Mutating a nanobody against a cyanobacterial VapC toxin

The target is a VapC family toxin of a type II toxin-antitoxin system from Cyanophyceae.

Target sequence: MPRYILDTDHISLLLGGHQPTRDRVFQSLSDCQITVISVQEVFNGWTGRLGSNNERIAVYERLYITTQLFQRITIVNYDEVADQVYQQIIQANSNLAKRRIENDIRIAAIALANQATIVTRNYRDFNLVPGLQIEDWSL

Starting nanobody, numbered sequentially rather than by an antibody scheme: DVQLQASGGGSVQAGGSLRLSCVASQNTSDFYLVGWYRQVPGSQRERVALIYLELIIYAGSVEGRFTISRDNAKNSIYLQMNNLKPEDSAVYYCRANDKGQYWGQGTQVTVSS

Backbone model:
Amino acid sequence: MPRYILDTDHISLLLGGHQPTRDRVFQSLSDCQITVISVQEVFNGWTGRLGSNNERIAVYERLYITTQLFQRITIVNYDEVADQVYQQIIQANSNLAKRRIENDIRIAAIALANQATIVTRNYRDFNLVPGLQIEDWSL
Amino acid sequence: DVQLQASGGGSVQAGGSLRLSCVASQNTSDFYLVGWYRQVPGSQRERVALIYLELIIYAGSVEGRFTISRDNAKNSIYLQMNNLKPEDSAVYYCRANDKGQYWGQGTQVTVSS
Repeated sequence: MPRYILDTDHISLLLGGHQPTRDRVFQSLSDCQITVISVQEVFNGWTGRLGSNNERIAVYERLYITTQLFQRITIVNYDEVADQVYQQIIQANSNLAKRRIENDIRIAAIALANQATIVTRNYRDFNLVPGLQIEDWSL
Repeated sequence: DVQLQASGGGSVQAGGSLRLSCVASQNTSDFYLVGWYRQVPGSQRERVALIYLELIIYAGSVEGRFTISRDNAKNSIYLQMNNLKPEDSAVYYCRANDKGQYWGQGTQVTVSS
């Protein structure tokens, strides 16, 4: 049974109305999930913009719309197994810690622990994780 | 293109043992991840045991009773199942990942009380 985890970039595409991403997600909606790591990244991105623009209403409107999406899609937690897999990835290749991609590696660990394919535009970083299945639905 | 063939299931009384085997069509040293999963009708497939690189993980319900291993010389992945319980009854599937993800067809384990 296929399971897909959408990376943060695909969540942004979905929220922005990107048609190829929306079409592919709707074809497999019951098999699509996101991680709590991506929830963290989306919220950090919007809250960080509160200090850098003068349109706070628009930022909070985007946060509100985003919470509506998160209520309709399964969110996969970062648990002890995912953390063990994360630590093993870093132990096997300590150079990954130098790339400042810790969140990407945590998302990868969740996917490996849950036998899921990562759906992302960031093949470059995710391809460094041994055993990970990667697809790009943005094309 | 990788084929995984799971075998070794059967019926056993509670407290008994079984050893599951999963033979790969290519060298198992190429897999970064191997695992055993199980499924009962109407439930999701659950992880039983996993080897990822040097990491070995067991589901809490089987820890101390089951042992995952692999023998790359025989292109095989094993699950030694001791002190079996009726709740261990399920179809067991092997899994392996290199750049792809592969599943065996499953082998039935039935544990009677």

All structures and binding outcomes here are computed predictions, not measurements.

Trial 1. With the starting nanobody as the reference, Gln101→Thr in CDR3 is predicted to be strongly deleterious. The binder's Gln101 lies against the target's Gln115 and Gln133, hydrogen bonding to the backbone of the first and, through its own backbone, to the second. With threonine, the model cannot place the nanobody with confidence. A short, β-branched side chain probably cannot span the same gap, and the reference stands.

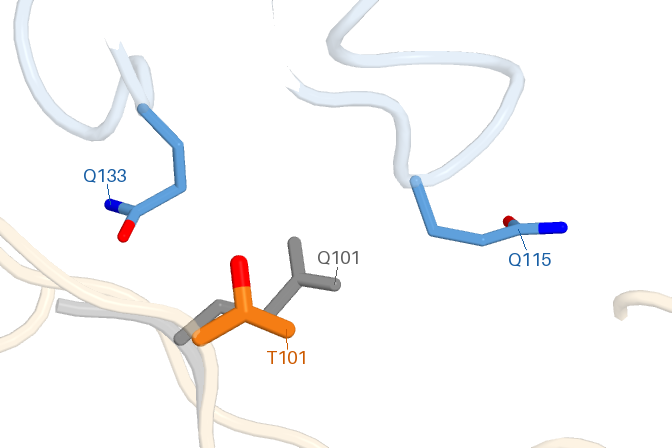
Gln101→Thr beside the target's Gln115 and Gln133, with the variant laid onto the earlier pose, the old side chain in gray, the new one in orange and target residues in blue. Each close-up shows one of several predicted models, with close polar atoms joined by dashes; a bond that most other predictions lack is treated as absent in the text.

Trial 2. Arg95→Gln, at the base of CDR3, improves the modelled interface. The arginine hydrogen bonds to the backbone of the target's Leu112 and rests on Gln115, whereas the glutamine makes no lasting contact. The backbone hydrogen bond from the binder's Lys99 to the target's Gln133 also goes. The contacts therefore do not explain the gain, though burying a long, charged side chain beside an uncharged surface may cost more than its hydrogen bond repays. This variant becomes the reference.

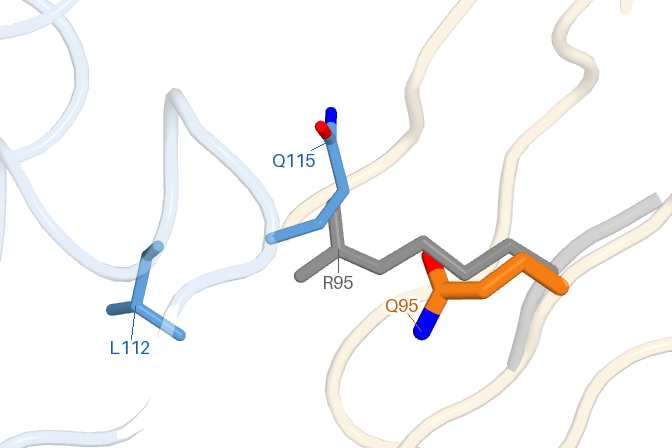
Arg95→Gln with the target's Leu112 and Gln115.

Trial 3. Predicted binding is sharply reduced by Lys99→Asp in CDR3. The lysine only grazes the target's Gln133, the aspartate has no persistent contact, and the nanobody adopts a different pose. So small a contact hardly accounts for the loss. Placing another negative charge next to the binder's Asp98 may disturb the loop. Lys99 stays.

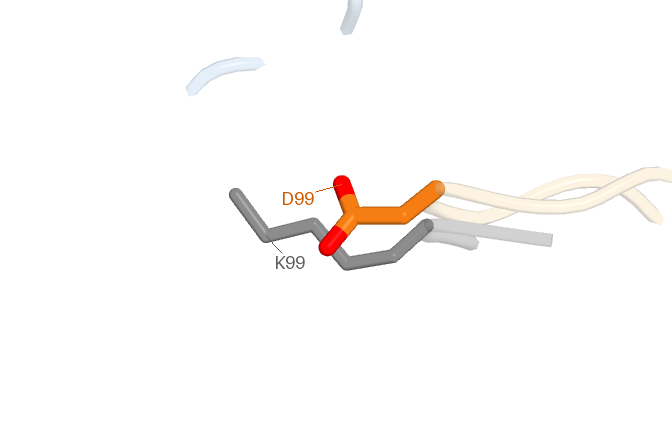
Lys99→Asp, with the old binder laid onto the new pose and no target residue near enough to draw.

Trial 4. Gln101→Thr, now on the Gln95 background, is predicted to be deleterious. In this reference Gln101 packs against the target's Gln133 and bonds to it through the main chain. Threonine offers a side-chain hydrogen bond to Gln133 instead, but that packing disappears, as does the packing of the binder's Tyr52 on the target's Pro130. A new hydrogen bond is apparently poor compensation for the reach of glutamine, which is retained.

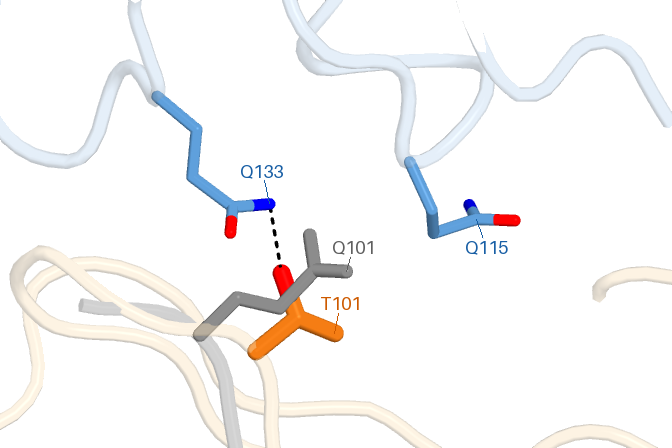
Gln101→Thr on the Gln95 background, with the target's Gln115 and Gln133.

Trial 5. With Gly100→Pro in CDR3, the nanobody is less likely to bind, by the model. The glycine backbone hydrogen bonds to the target's Gln133, while the proline holds no stable contact and the pose changes. Proline has no amide hydrogen and allows only a narrow range of backbone angles, either of which could spoil this turn. The reference keeps its glycine.

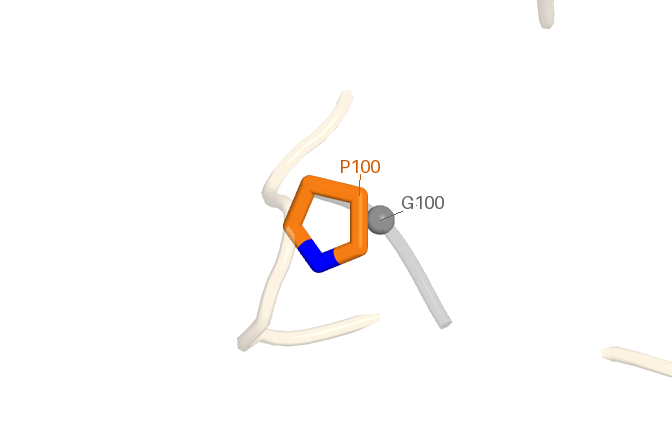
Gly100→Pro, with the old binder laid onto the new pose and no target residue within drawing range.

Trial 6. Glu54→Lys in CDR2 is predicted to be beneficial. Both side chains merely brush the target's Gln88, so no new contact accounts for the result. Reversing the charge at this peripheral position could alter longer-range electrostatics or the preferred shape of the loop, but that is conjecture. Lys54 joins Gln95 in the reference.

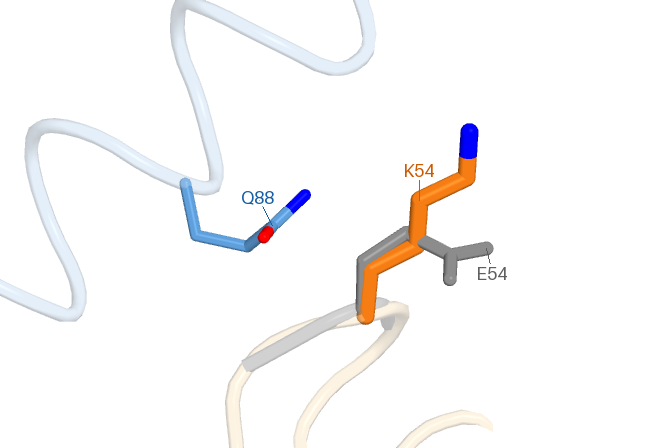
Glu54→Lys next to the target's Gln88.

Trial 7. The modelled interface deteriorates with Leu33→Ile in CDR1. Leucine packs against the target's Leu112, but its isomer makes only glancing contact with Leu112 and Gln115. CDR3 loosens too: the binder's Asn97 no longer packs on the target's Gly131, and Gly100 and Gln101 lose their backbone hydrogen bonds to Gln133. Moving the branch closer to the main chain seems to weaken the hydrophobic contact and nudge the neighbouring loop. Leu33 is kept.

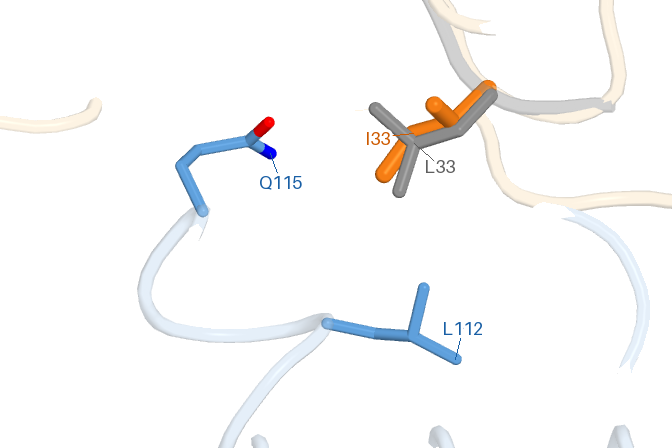
Leu33→Ile with the target's Leu112 and Gln115.

Trial 8. At the next CDR1 position, Val34→Ile leaves predicted binding essentially unchanged. Neither residue engages the target steadily, consistent with a side chain facing into the nanobody. The binder's Gly100 loses its backbone hydrogen bond to the target's Gln133, and Gln101 its bond to the backbone of Gln115, with little apparent cost. With nothing gained, the reference keeps valine.

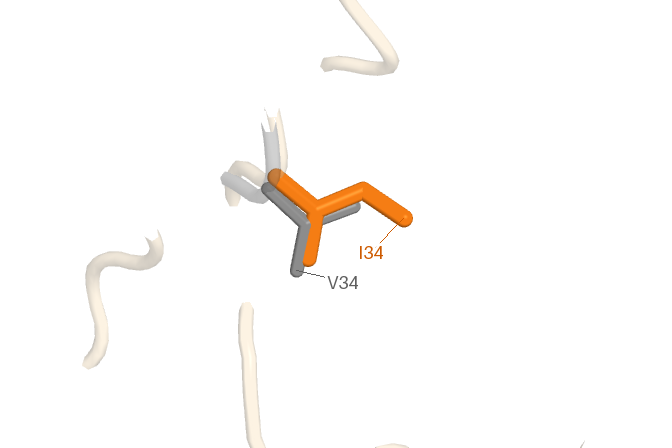
Val34→Ile, with no target residue close enough to show.

Trial 9. Asp98→Gly in CDR3 makes the nanobody more likely to bind, by the model. The aspartate only skims the target's Gly131 and Gln133, whereas the glycine forms a backbone hydrogen bond to Gln133. The binder's Gly100 and Gln101 give up their backbone bonds to that residue, and Gln95 now packs on the target's Gln115. Removing the charged side chain and freeing the backbone plausibly lets the loop settle more comfortably. Gly98 is carried forward with Gln95 and Lys54.

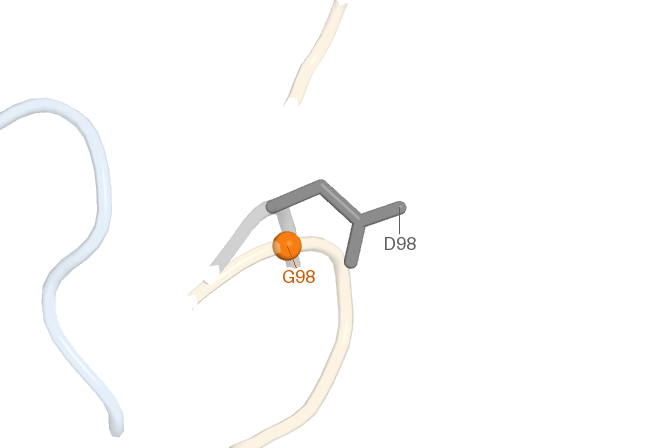
Asp98→Gly, with no target residue near enough to be drawn.

Trial 10. Tyr52→Leu in CDR2 is predicted to be severely deleterious. The tyrosine ring lies against the target's helical residues Val85, Gln88, Ile89 and Leu112 and the loop residue Pro130, and its hydroxyl hydrogen bonds to the Pro130 backbone. The leucine variant has no reliably predicted pose. Leucine is hydrophobic but shorter and without a polar tip, so it presumably neither fills this site nor ties the helices to the loop. Tyr52 remains.

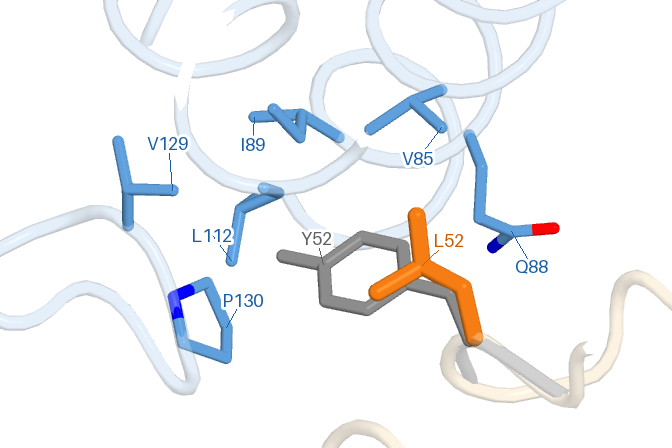
Tyr52→Leu, with the variant laid onto the earlier pose, among the target's Val85, Gln88, Ile89, Leu112, Val129 and Pro130.

Trial 11. Gly98→Pro causes a large drop in predicted binding. The backbone hydrogen bond to the target's Gln133 goes, leaving only a faint contact with Gly131. The binder's Gln101 also stops packing on Gln133, and Leu55 loses its backbone bond to the target's Gln88. The rigid ring probably denies CDR3 the conformation that glycine permits, with effects reaching CDR2. The reference is unchanged.

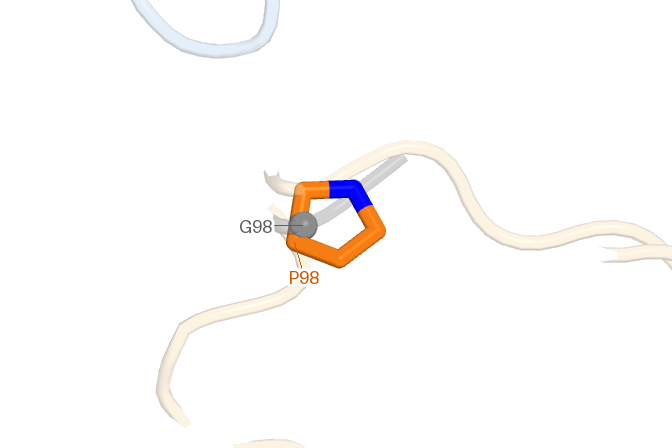
Gly98→Pro, with no target residue in drawing range.

Trial 12. With Tyr52→Phe, the modelled interface deteriorates badly. Phenylalanine still packs on the target's Val85, Gln88, Ile89 and Leu112, but both the hydrogen bond and the packing with Pro130 are lost, and the pose shifts. Since the side chains differ only by the hydroxyl, this is good evidence that the bond to the Pro130 backbone holds the ring in register. The mutation is discarded.

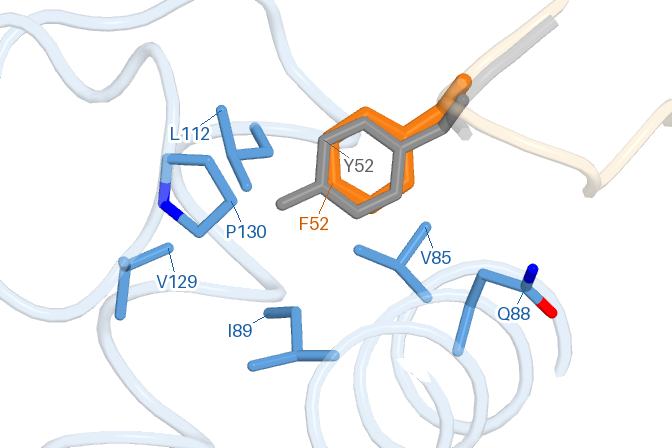
Tyr52→Phe among the target's Val85, Gln88, Ile89, Leu112, Val129 and Pro130.

Trial 13. Predicted binding is greatly reduced by Leu53→Ser in CDR2. Leucine bridges the target's Gln88 and Pro130, while serine reaches only Gln88. The binder's Leu33 also comes off the target's Leu112, and Leu55 loses its backbone hydrogen bond to Gln88. A small polar residue likely leaves the proline ring uncovered and the surrounding contacts less well supported. Leu53 stays.

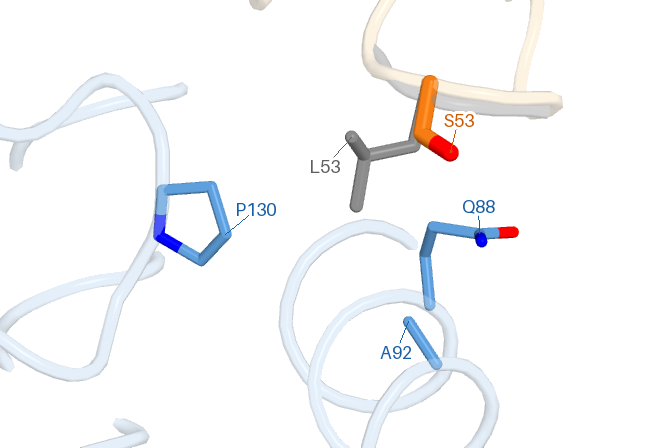
Leu53→Ser with the target's Gln88, Ala92 and Pro130.

Trial 14. The Tyr52→Ser variant is far less likely to bind, by the model. In place of the tyrosine's broad contact with the target's helices and Pro130, no dependable binding arrangement emerges. Serine has a hydroxyl, but presumably too close to the main chain to reach the Pro130 backbone, and it has no ring to cover the hydrophobic surface. The reference keeps tyrosine.

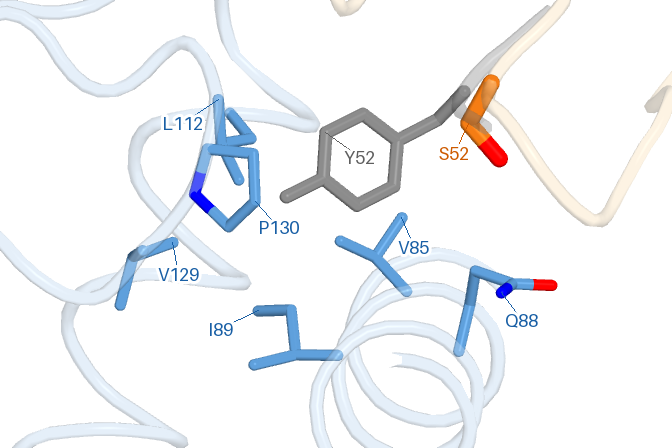
Tyr52→Ser, with the variant laid onto the earlier pose, shown with the target's Val85, Gln88, Ile89, Leu112, Val129 and Pro130.

Trial 15. Gly98→Leu is predicted to be deleterious. Leucine preserves the backbone hydrogen bond to the target's Gln133 and adds no packing, so the contacts do not explain the decline. With aspartate, proline and leucine all faring worse than glycine, the likeliest reading is that this part of the loop benefits from glycine's small size and backbone freedom. Gly98 is retained.

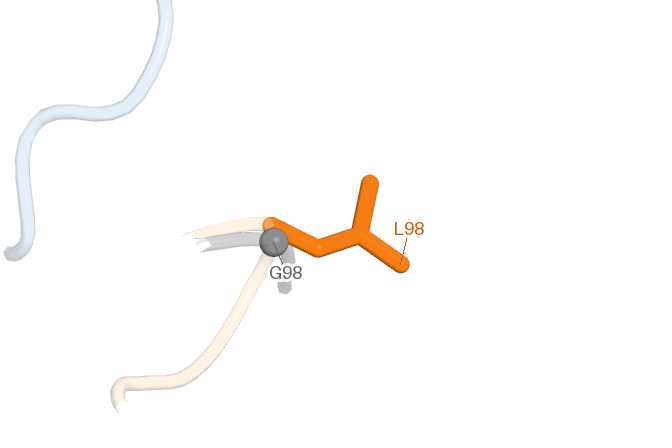
Gly98→Leu, with no target residue close enough to appear.

Trial 16. Leu53→Phe reduces predicted binding. The ring keeps leucine's contacts with the target's Gln88 and Pro130 and extends to Ala92, but the binder's Tyr52 no longer packs on Pro130. The extra bulk seems to gain a peripheral contact at the expense of a central one. Together with the serine result, this suggests that leucine is about the size the site accommodates, and it stays.

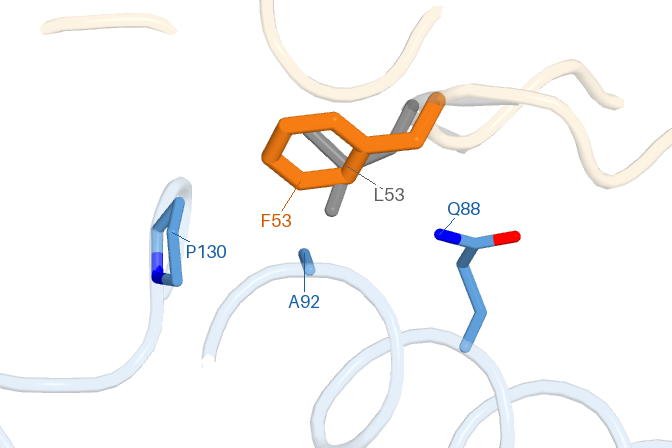
Leu53→Phe with the target's Gln88, Ala92 and Pro130.

Trial 17. Tyr52→Met is predicted to be highly deleterious. The model finds no convincing pose to replace the one in which tyrosine packs between the target's helices and Pro130. Methionine is long and hydrophobic, but it is flexible and cannot donate a hydrogen bond. Like leucine, phenylalanine and serine, it lacks the combination that seems to matter here, a flat ring with a hydroxyl at its far end. The reference stands.

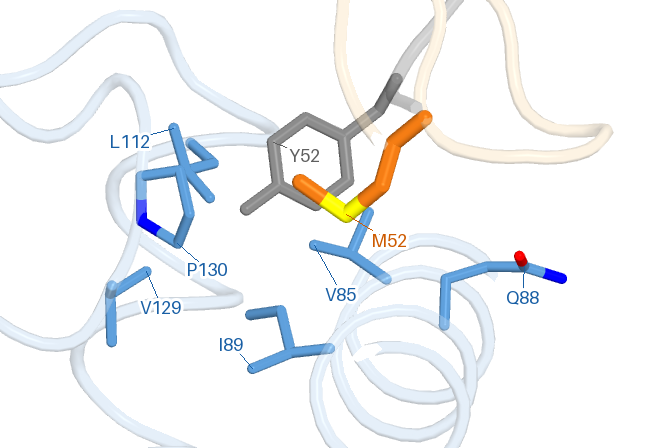
Tyr52→Met, with the variant laid onto the earlier pose, alongside the target's Val85, Gln88, Ile89, Leu112, Val129 and Pro130.

The best design overall is the reference from trial 9, carrying Glu54→Lys, Arg95→Gln and Asp98→Gly. Its interface is modelled with confidence, and its predicted binding is much better than that of the starting nanobody.

Final sequence: DVQLQASGGGSVQAGGSLRLSCVASQNTSDFYLVGWYRQVPGSQRERVALIYLKLIIYAGSVEGRFTISRDNAKNSIYLQMNNLKPEDSAVYYCQANGKGQYWGQGTQVTVSS

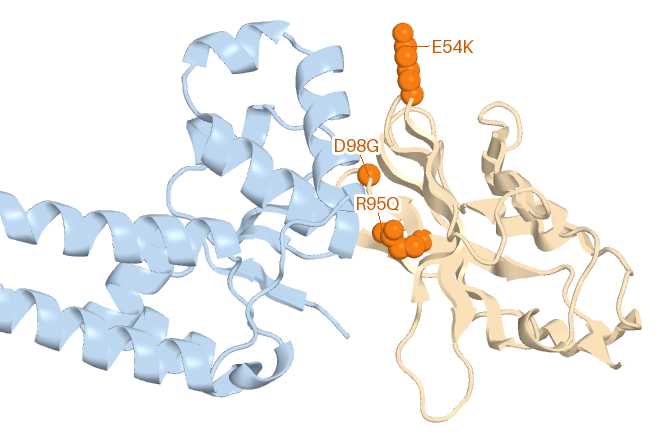
The final complex, with the target in pale blue, the binder in pale orange and the side chains that differ from the start as orange spheres.

Against this target, the predictions favor a binder anchored by Tyr52, its ring on the target's Val85, Gln88, Ile89 and Leu112 and its hydroxyl bonded to the backbone of Pro130. Around it they favor leucine at binder position 53, bridging the target's Gln88 and Pro130, and at position 33, against Leu112. The binder's Tyr32, Tyr37, Arg47, Leu55, Ile57, Asn97 and Trp103 complete the modelled interface, though none was mutated.

Along the target's polar edge, at Gln115 and Gln133, the predictions favor glutamine at binder positions 95 and 101 and a supple CDR3, with glycine at 98 bonding through its backbone and glycine kept at 100. Lysine is preferred to the acidic residue tried at 54 and at 99, for reasons the contacts leave open. They disfavor proline at 98 or 100, the β-branched replacements at 33 and 101, a much smaller or bulkier side chain at 53, and above all the loss of either the ring or the hydroxyl of Tyr52.